User: How can a small helical binder grip a surface where nonpolar patches lie among charged side chains and exposed backbone? The target is a metal dependent phosphohydrolase from Rubrobacteraceae.

Target: MRSTLVHEVEELVSRVGTHPVWGYGHCRRVSELARELALAERLEHDAEILHLAALLHDIGLYKAYNMREAPDHAERSAIAADRILKDADFPPRARRVIVDAVRHHPPGSRPGSSVEGALLKDAVALDYLGAVGVSRVLAMVGLEEEVPDIPAAIAHARSLHRTIPDLLIFESSRAIARERALETEGFLEDLGRSTGGLRLL

Starting minibinder: SIEMYKRIKKALLQEYRRVKDQLKRAVDRYEAEGTEASKARVQALEAEVRAIVEKVEDTFGLMWMAKQADGIH

In silico complex, binder last:
């Protein structure tokens, strides 16, 4: 049954998606954001396709799926998602939609061919912004070589807030991005008040 | 390329730390002396810090866009 497969994929991703930045928690927030965007835009969509695509979109980054071997992690995730769904005898047309959505989910890439893929892409981008986004970037300190300390994390967060709004497909997504930008500005003002205008970071 | 941006970012972050150390010492000196010259030194270093931070932010943006195009996190 399809509901049984969704439960199995949820269980799998919760078990293997342990990374604090792009693990299961990220995938669940992306699924919820994508559903909210679909409702706000009044878009017909397959809720199961959208949820499964959100759950699976980063699986190629996880240790269990050799996340460091493929130069294109979206392609690796697409390949893994295709195998998982094929092995479960998931309907081929719906499987192809999920795989396409996963393949094209990165915010800066060309969008795929489906409404679910477009919704996923914007939801993934939005999870970099606001209180959630700042928290994710701060969590990279000490885990990601490219974010070695808090000043670098703040610079990265500011850069994401400048870059992402121009990549969003839907107006509802841009509205959320504007709201989340205000959250981040408020946080950085508060942080500045406690750190001598950020000098003590 | 991603590797080029990594090297630029690393150099900028090293420069940031260097200038922040200079600023700390300049602030200590201004607090001790209270002169217009020591105040001007603090202001000049603050401007230098802001300029470096802007370059770091730009480099992160370019590197992140390159990573997204390549499907890399």
């Amino acid at each position: 049954m399809r509901s049984t497969l969704v439960h199995e994929v949820e269980e799998l991703v919760s078990r293997v998606g342990t990374h604090p930045v792009w693990g299961y928690g990220h995938c669940r927030r992306v699924s919820e954001l994508a559903r909210e965007l679909a409702l706000a835009e009044r878009l017909e969509h397959d809720a199961e396709i959208l949820h499964l695509a959100a759950l699976l979109h980063d699986i190629g980054l996880y240790k269990a799926y050799n996340m460091r071997e493929a130069p294109d992690h979206a392609e690796r995730s697409a390949i893994a998602a295709d195998r998982i769904l094929k092995d479960a005898d998931f309907p081929p047309r719906a499987r192809r939609v999920i795989v396409d959505a996963v393949r094209h989910h990165p915010p800066g890439s060309r969008p795929g061919s489906s409404v679910e893929g477009a919704l996923l892409k914007d939801a993934v981008a939005l999870d970099y912004l606001g209180a959630v986004g700042v928290s994710r970037v701060l969590a990279m300190v000490g885990l990601e070589e490219e974010v070695p300390d808090i000043p670098a994390a703040i610079a990265h967060a500011r850069s994401l807030h400048r870059t992402i709004p121009d990549l969003l497909i839907f107006e509802s997504s841009r509205a959320i991005a504007r709201e989340r930008a205000l959250e981040t500005e408020g946080f950085l003002e508060d942080l500045g008040r406690s750190t001598g205008g950020l000098r003590l970071l | 390329s991603i590797e080029m941006y990594k090297r630029i970012k690393k150099a900028l972050l090293q420069e940031y730390r260097r200038v922040k150390d200079q600023l700390k010492r300049a602030v200590d000196r201004y607090e001790a002396e209270g002169t217009e010259a020591s105040k001007a030194r603090v202001q000049a270093l603050e401007a230098e810090v802001r300029a470096i931070v802007e370059k770091v932010e730009d480099t992160f943006g370019l590197m992140w866009m390159a990573k997204q195009a390549d499907g890399i996190h």

Advisor: It has to cover nonpolar surface while giving buried polar groups partners in place of water. Every structure and outcome here is computed, not measured. Each mutant is compared with the template, the best design so far.

User: Take F to Q at binder position 60, where the ring rests on target A152, A155 and H156. Where does its predicted binding stand against the template?

Advisor: Behind, with no reliable placement on the target. Glutamine probably covers that largely nonpolar patch poorly.

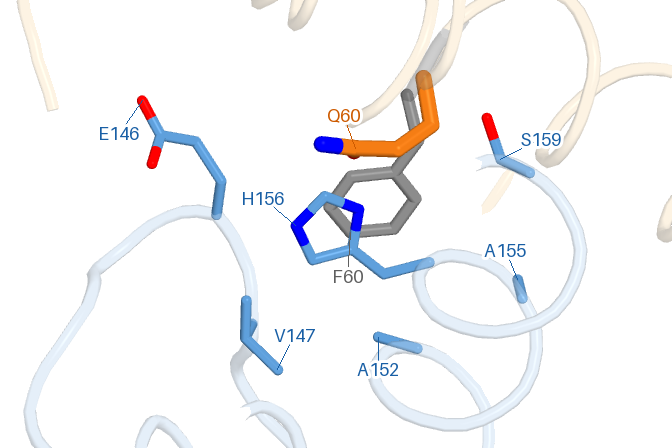
F to Q at position 60, with the old side chain gray, the new one orange and target residues, including A152, A155 and H156, blue. The close-ups each come from a single predicted structure, whose polar contacts are dashed; the text counts only contacts that most of the models share.

User: Is predicted binding worse or better with L to E at position 23 and Q to W at position 68? L23 has no steady contact, and Q68 grazes target P106, P107, G108 and Y128.

Advisor: Much worse. The binding mode is uncertain, and neither mutation can be blamed alone.

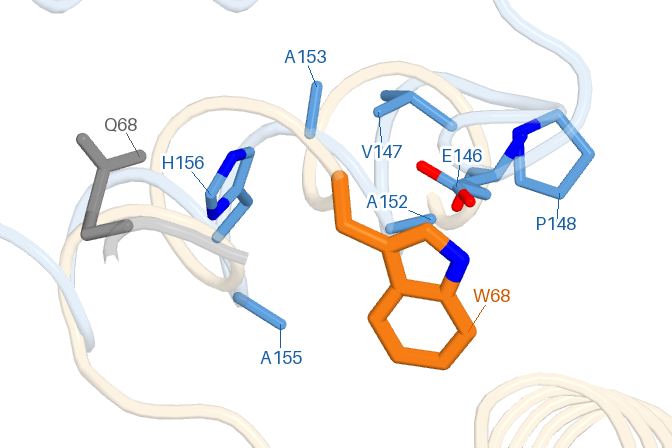
Q to W at position 68, overlaid on the template's pose, with target E146, P148 and H156.

User: Binder D58 forms a salt bridge with target R162, and G71 a backbone hydrogen bond with target H73. With D to E at position 58 and G to S at position 71, do we lose affinity?

Advisor: No, predicted affinity holds, and the template stays. Both bonds disappear as the binder shifts and its K6 leaves target E146. New salt bridges from K9 to target E145 and E146 may compensate.

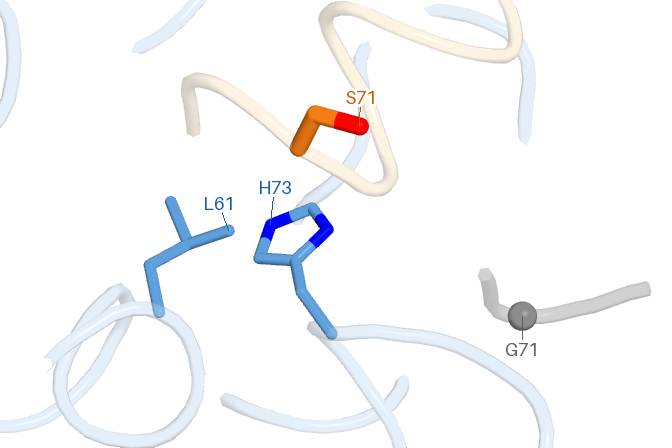
G to S at position 71, with the old binder overlaid on the new pose, beside target L61 and H73.

User: Where does K to Y at position 6 stand? The lysine lies against target E146 and pairs with its charge.

Advisor: Behind the template in the predictions. No dependable pose emerges, so whether lost charge or added bulk matters is unclear.

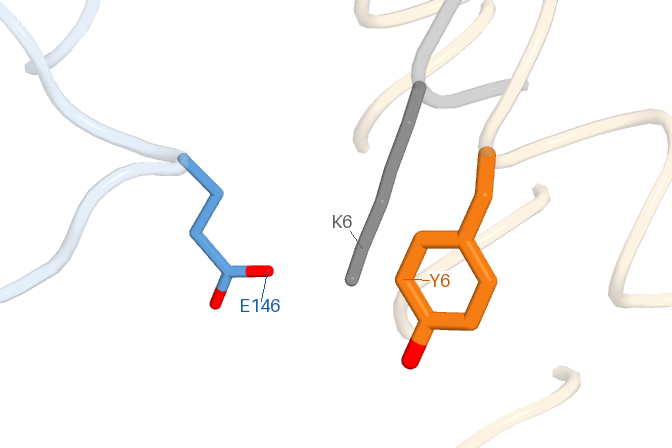
K to Y at position 6, with target E146.

User: Binder K20 touches target R199 and hydrogen bonds to the backbone of R199 and L201. Is binding worse or better with K to N at position 20?

Advisor: Much better, as predicted, and this becomes the template. N20 keeps the R199 bond, while binder K24 and V27 gain contact with R199, and K24 with L200. The shorter side chain may let the helix settle against this target loop.

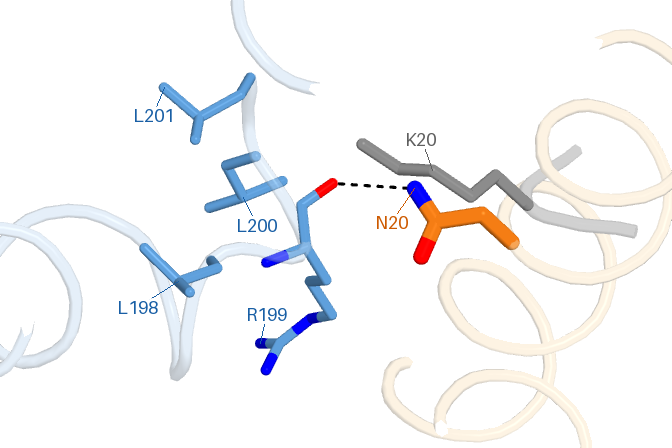
K to N at position 20, with target L198 through L201.

User: Do we lose affinity with N to W at position 20 and M to K at position 63? N20 bonds to target R199, and M63 leans on target E146.

Advisor: Yes, predicted affinity falls sharply, leaving no trustworthy pose. Tryptophan may crowd the loop, though the lysine could also contribute.

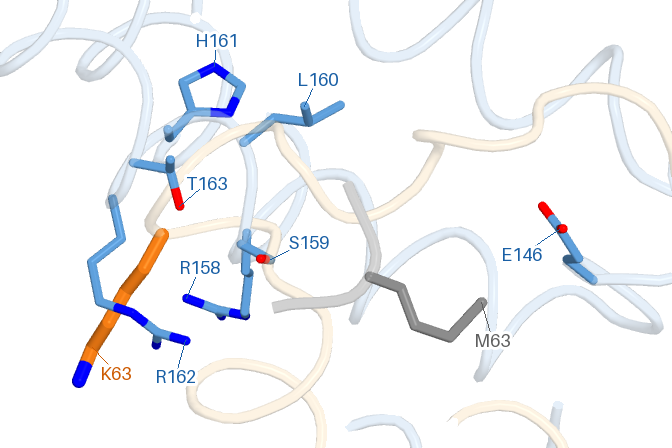
M to K at position 63, overlaid on the template's pose, with target E146, S159 and R162.

User: Where do we stand with M to L at position 63 and D to A at position 70? M63 contacts target E146, while D70 skims target P71 and D72.

Advisor: Ahead in predicted binding, so both carry forward. L63 only brushes target E146, A70 brushes target D72, and binder K6 loses its salt bridge. These contacts don't explain the gain, though alanine generally suits a helix better than aspartate.

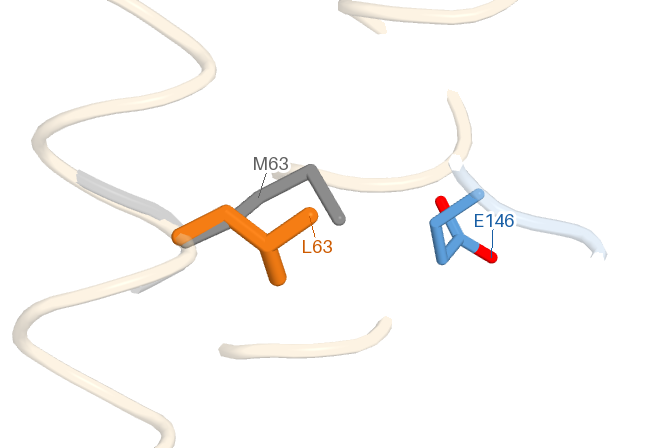
M to L at position 63, with target E146.

User: Is binding worse or better with R to K at position 17 and F to Y at position 60? R17 pairs with target D149, and F60 covers target A152, A155 and H156.

Advisor: Neither, by prediction, so the template stays. K17 loses the salt bridge, while Y60 keeps the packing and hydrogen bonds to the backbone of target E146. The patch apparently accepts either ring.

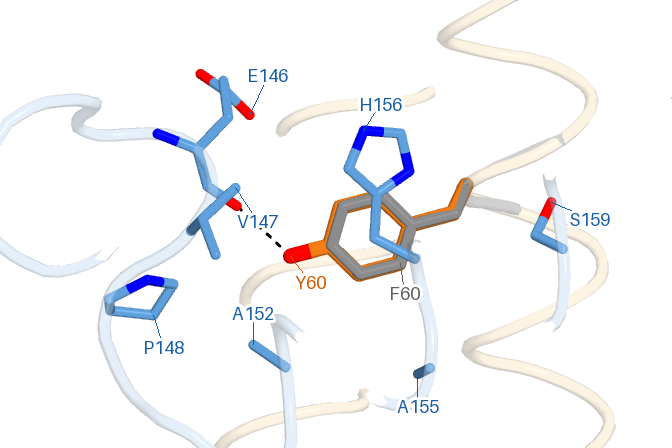
F to Y at position 60, with target E146, A152, A155 and H156.

User: Binder R17 pairs with target D149, and Q68 now rests on target P107. Does R to P at position 17 with Q to A at position 68 cost affinity?

Advisor: Yes, the predicted loss is large. P17 has no steady partner, while A68 meets target G108 and bonds through its backbone to S109. Proline probably disturbs the first helix, but its effect isn't isolated.

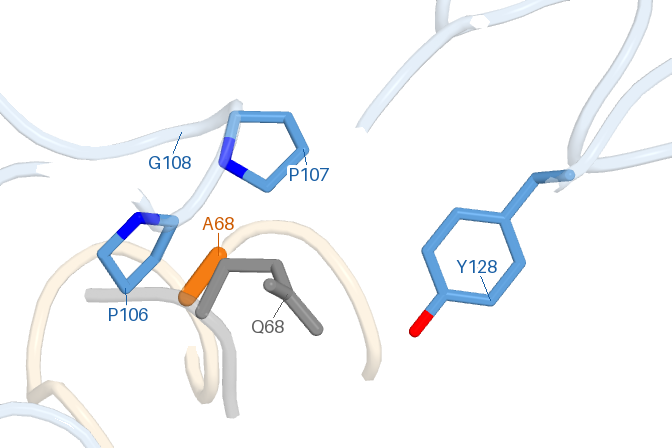
Q to A at position 68, with target P107 and G108.

User: How does E to Y at position 57 with F to S at position 60 rank? E57 touches target A155, R158 and S159 and pairs with R162, beside the patch under binder F60.

Advisor: Far behind the template in predicted binding, with no convincing pose. Losing a salt bridge and a ring together plausibly undermines the second helix's hold.

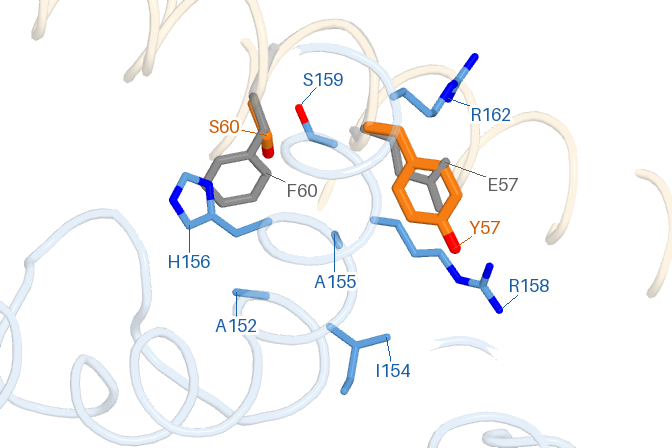
E to Y at position 57 and F to S at position 60, with target A155, H156, R158 and R162.

User: Is binding worse or better with F to V at position 60 and A to K at position 70? F60 covers that same patch, and A70 grazes target D72.

Advisor: Worse, the predictions say. V60 reaches target H156 and S159 but neither alanine, binder W64 loses target H156, and K70 only grazes D72. Valine seems too small to replace the ring.

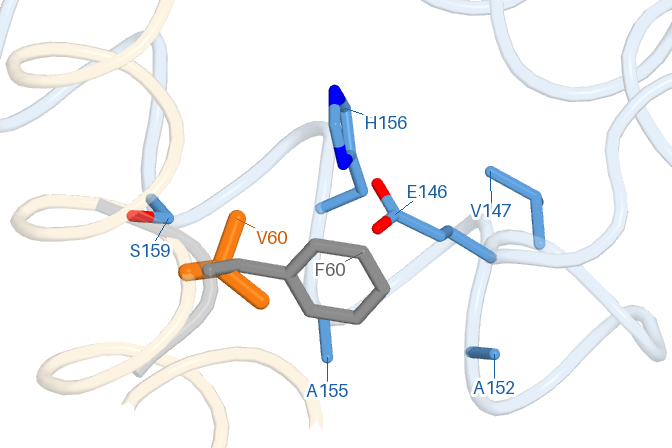
F to V at position 60, with target A152, A155, H156 and S159.

User: Binder K9 holds target E146 by a salt bridge and a hydrogen bond, and K24 touches target L200. With K to I at position 9 and K to N at position 24, do we lose affinity?

Advisor: No, predicted affinity rises, and both join the template. I9 hardly reaches target E146, but binder F60 and L63 now lie against it, and N24 hydrogen bonds to target R199. Either the repacking or the new bond could be responsible.

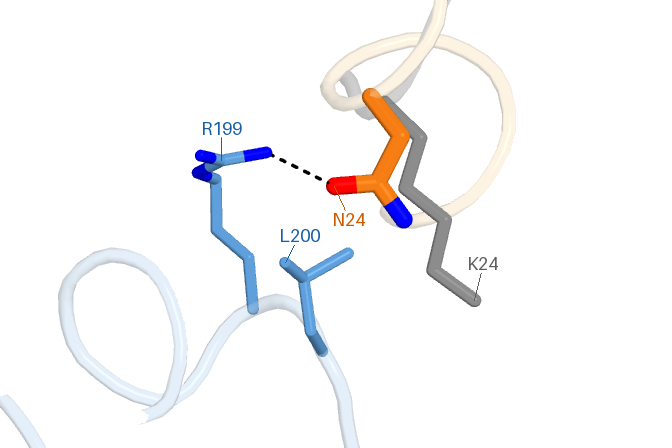
K to N at position 24, with target R199 and L200.

User: Where does F to S at position 60 with H to V at position 73 stand? F60's patch now includes target E146 and V147. Binder H73 touches target W22, L61 and H73, hydrogen bonding to the first and last.

Advisor: Behind, in predicted binding. V73 keeps the packing without the bonds, S60 makes little contact, and binder E57 and G61 lose their backbone bonds to target S159. The missing ring is a likely contributor.

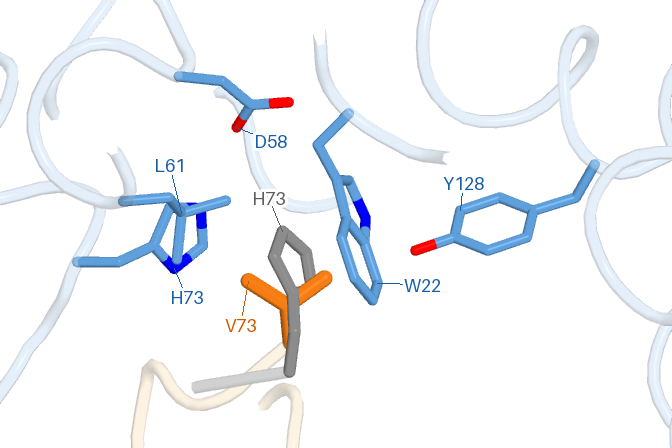
H to V at position 73, with target W22, L61 and H73.

User: Is binding worse or better with R to K at position 17 and L to F at position 23? R17 pairs with target D149, and L23 now touches target R199.

Advisor: Neither; predicted binding is about unchanged, and the template stays. Both contacts survive, presumably because each side chain keeps its chemical character.

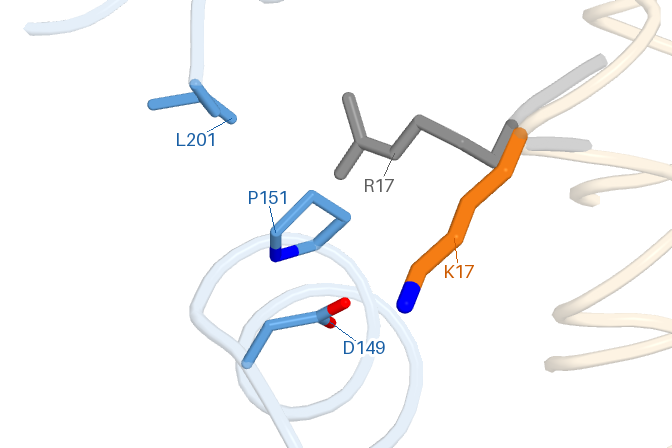
R to K at position 17, with target D149, P151 and L201.

User: Binder G71 bonds through its backbone to target H73. Does G to R at position 71 cost affinity?

Advisor: No, predicted affinity is kept, as is the template. R71 retains that bonding and adds salt bridges to target D72 and E75, plus contacts with A74, R103 and P106. The cost of ordering and desolvating arginine may cancel these gains.

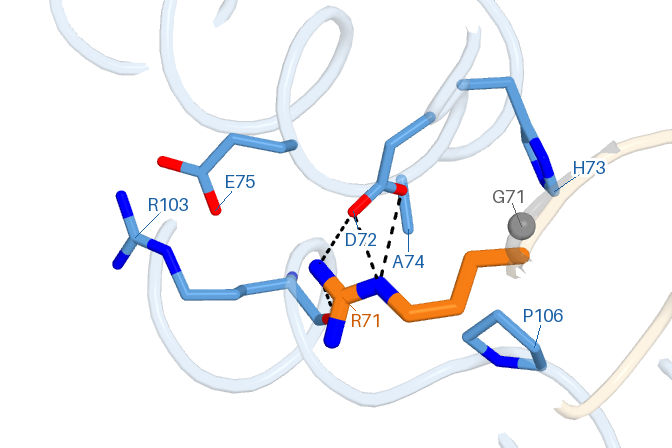
G to R at position 71, with target D72, H73, E75 and R103.

User: How does K to N at position 6 with N to I at position 20 compare? K6 now only skims target E145 and E146, while N20 bonds to the backbone of target R199.

Advisor: It is predicted to fall far behind. N6 grazes E146, I20 touches R199 without bonding, and binder H73 loses its bond to target W22. Isoleucine's lack of a side-chain donor is a plausible cause, though N6 may share the blame.

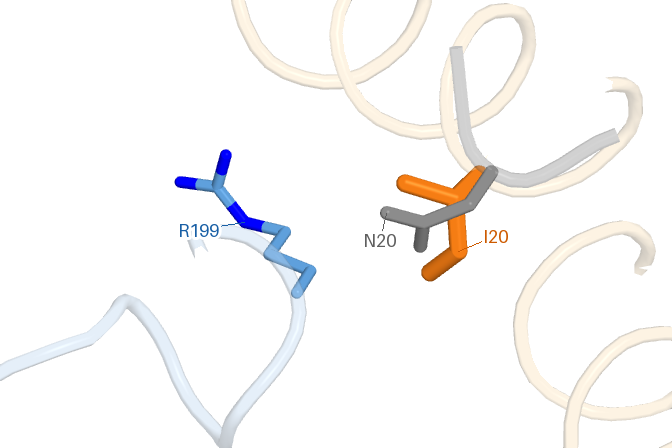
N to I at position 20, with target R199.

User: Is binding worse or better with Q to F at position 68 and H to W at position 73? Q68 rests on target P107, and binder H73 sits among target W22, L61 and H73.

Advisor: Much worse, as modelled. F68 covers target P107 and G108, while W73 leaves the histidine's partners for target P107 and Y128. Two larger rings may not fit without displacing the binder's tail.

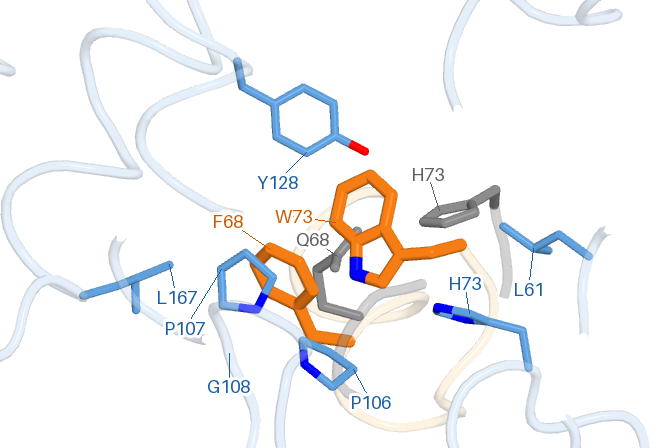
Q to F at position 68 and H to W at position 73, with target L61, P107, G108 and Y128.

User: Do we lose affinity with L to D at position 23 and E to K at position 57? L23 touches target R199, and E57 lies against target R158 and pairs with R162.

Advisor: Yes, predicted affinity drops steeply, with no reliable pose. The arginines probably repel K57, and aspartate may weaken the first helix.

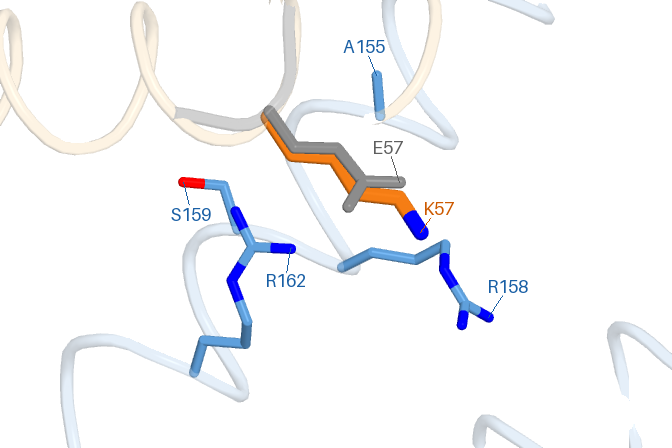
E to K at position 57, overlaid on the template's pose, with target R158 and R162.

User: Which design ranks best overall?

Advisor: The template carrying I9, N20, N24, L63 and A70. Its interface is confidently modelled, and its predicted binding is far better than the start's.

Final sequence: SIEMYKRIIKALLQEYRRVNDQLNRAVDRYEAEGTEASKARVQALEAEVRAIVEKVEDTFGLLWMAKQAAGIH

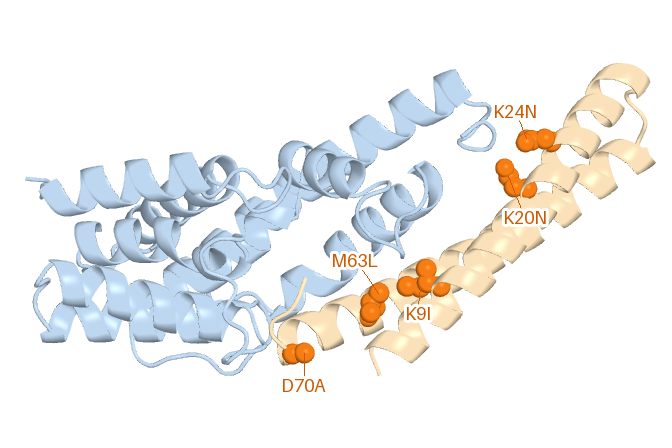
The final complex, with the target pale blue, the binder pale orange and side chains that differ from the start as orange spheres.

User: What does this target want from a binder?

Advisor: The predictions favor an aromatic ring at position 60, over target A152, A155 and H156, and a short hydrogen bond donor at position 20, facing the backbone of target R199. Single mutations support both.

Paired mutations suggest, less firmly, an acid at 57 near target R162, histidine at 73, a nonpolar residue at 23, and the combinations I9 with N24 and L63 with A70. Binder W64 spans target P107, Y128, L160, I164 and L167, although no mutant tests it.

The predictions disfavor small or nonaromatic polar residues at 60 and tyrosine at 6. With the same caution about pairs, they argue against proline at 17, bulky nonpolar residues at 20, acids at 23, lysine at 57 and large rings at 68 and 73. Extra salt bridges from position 71 bring no predicted gain.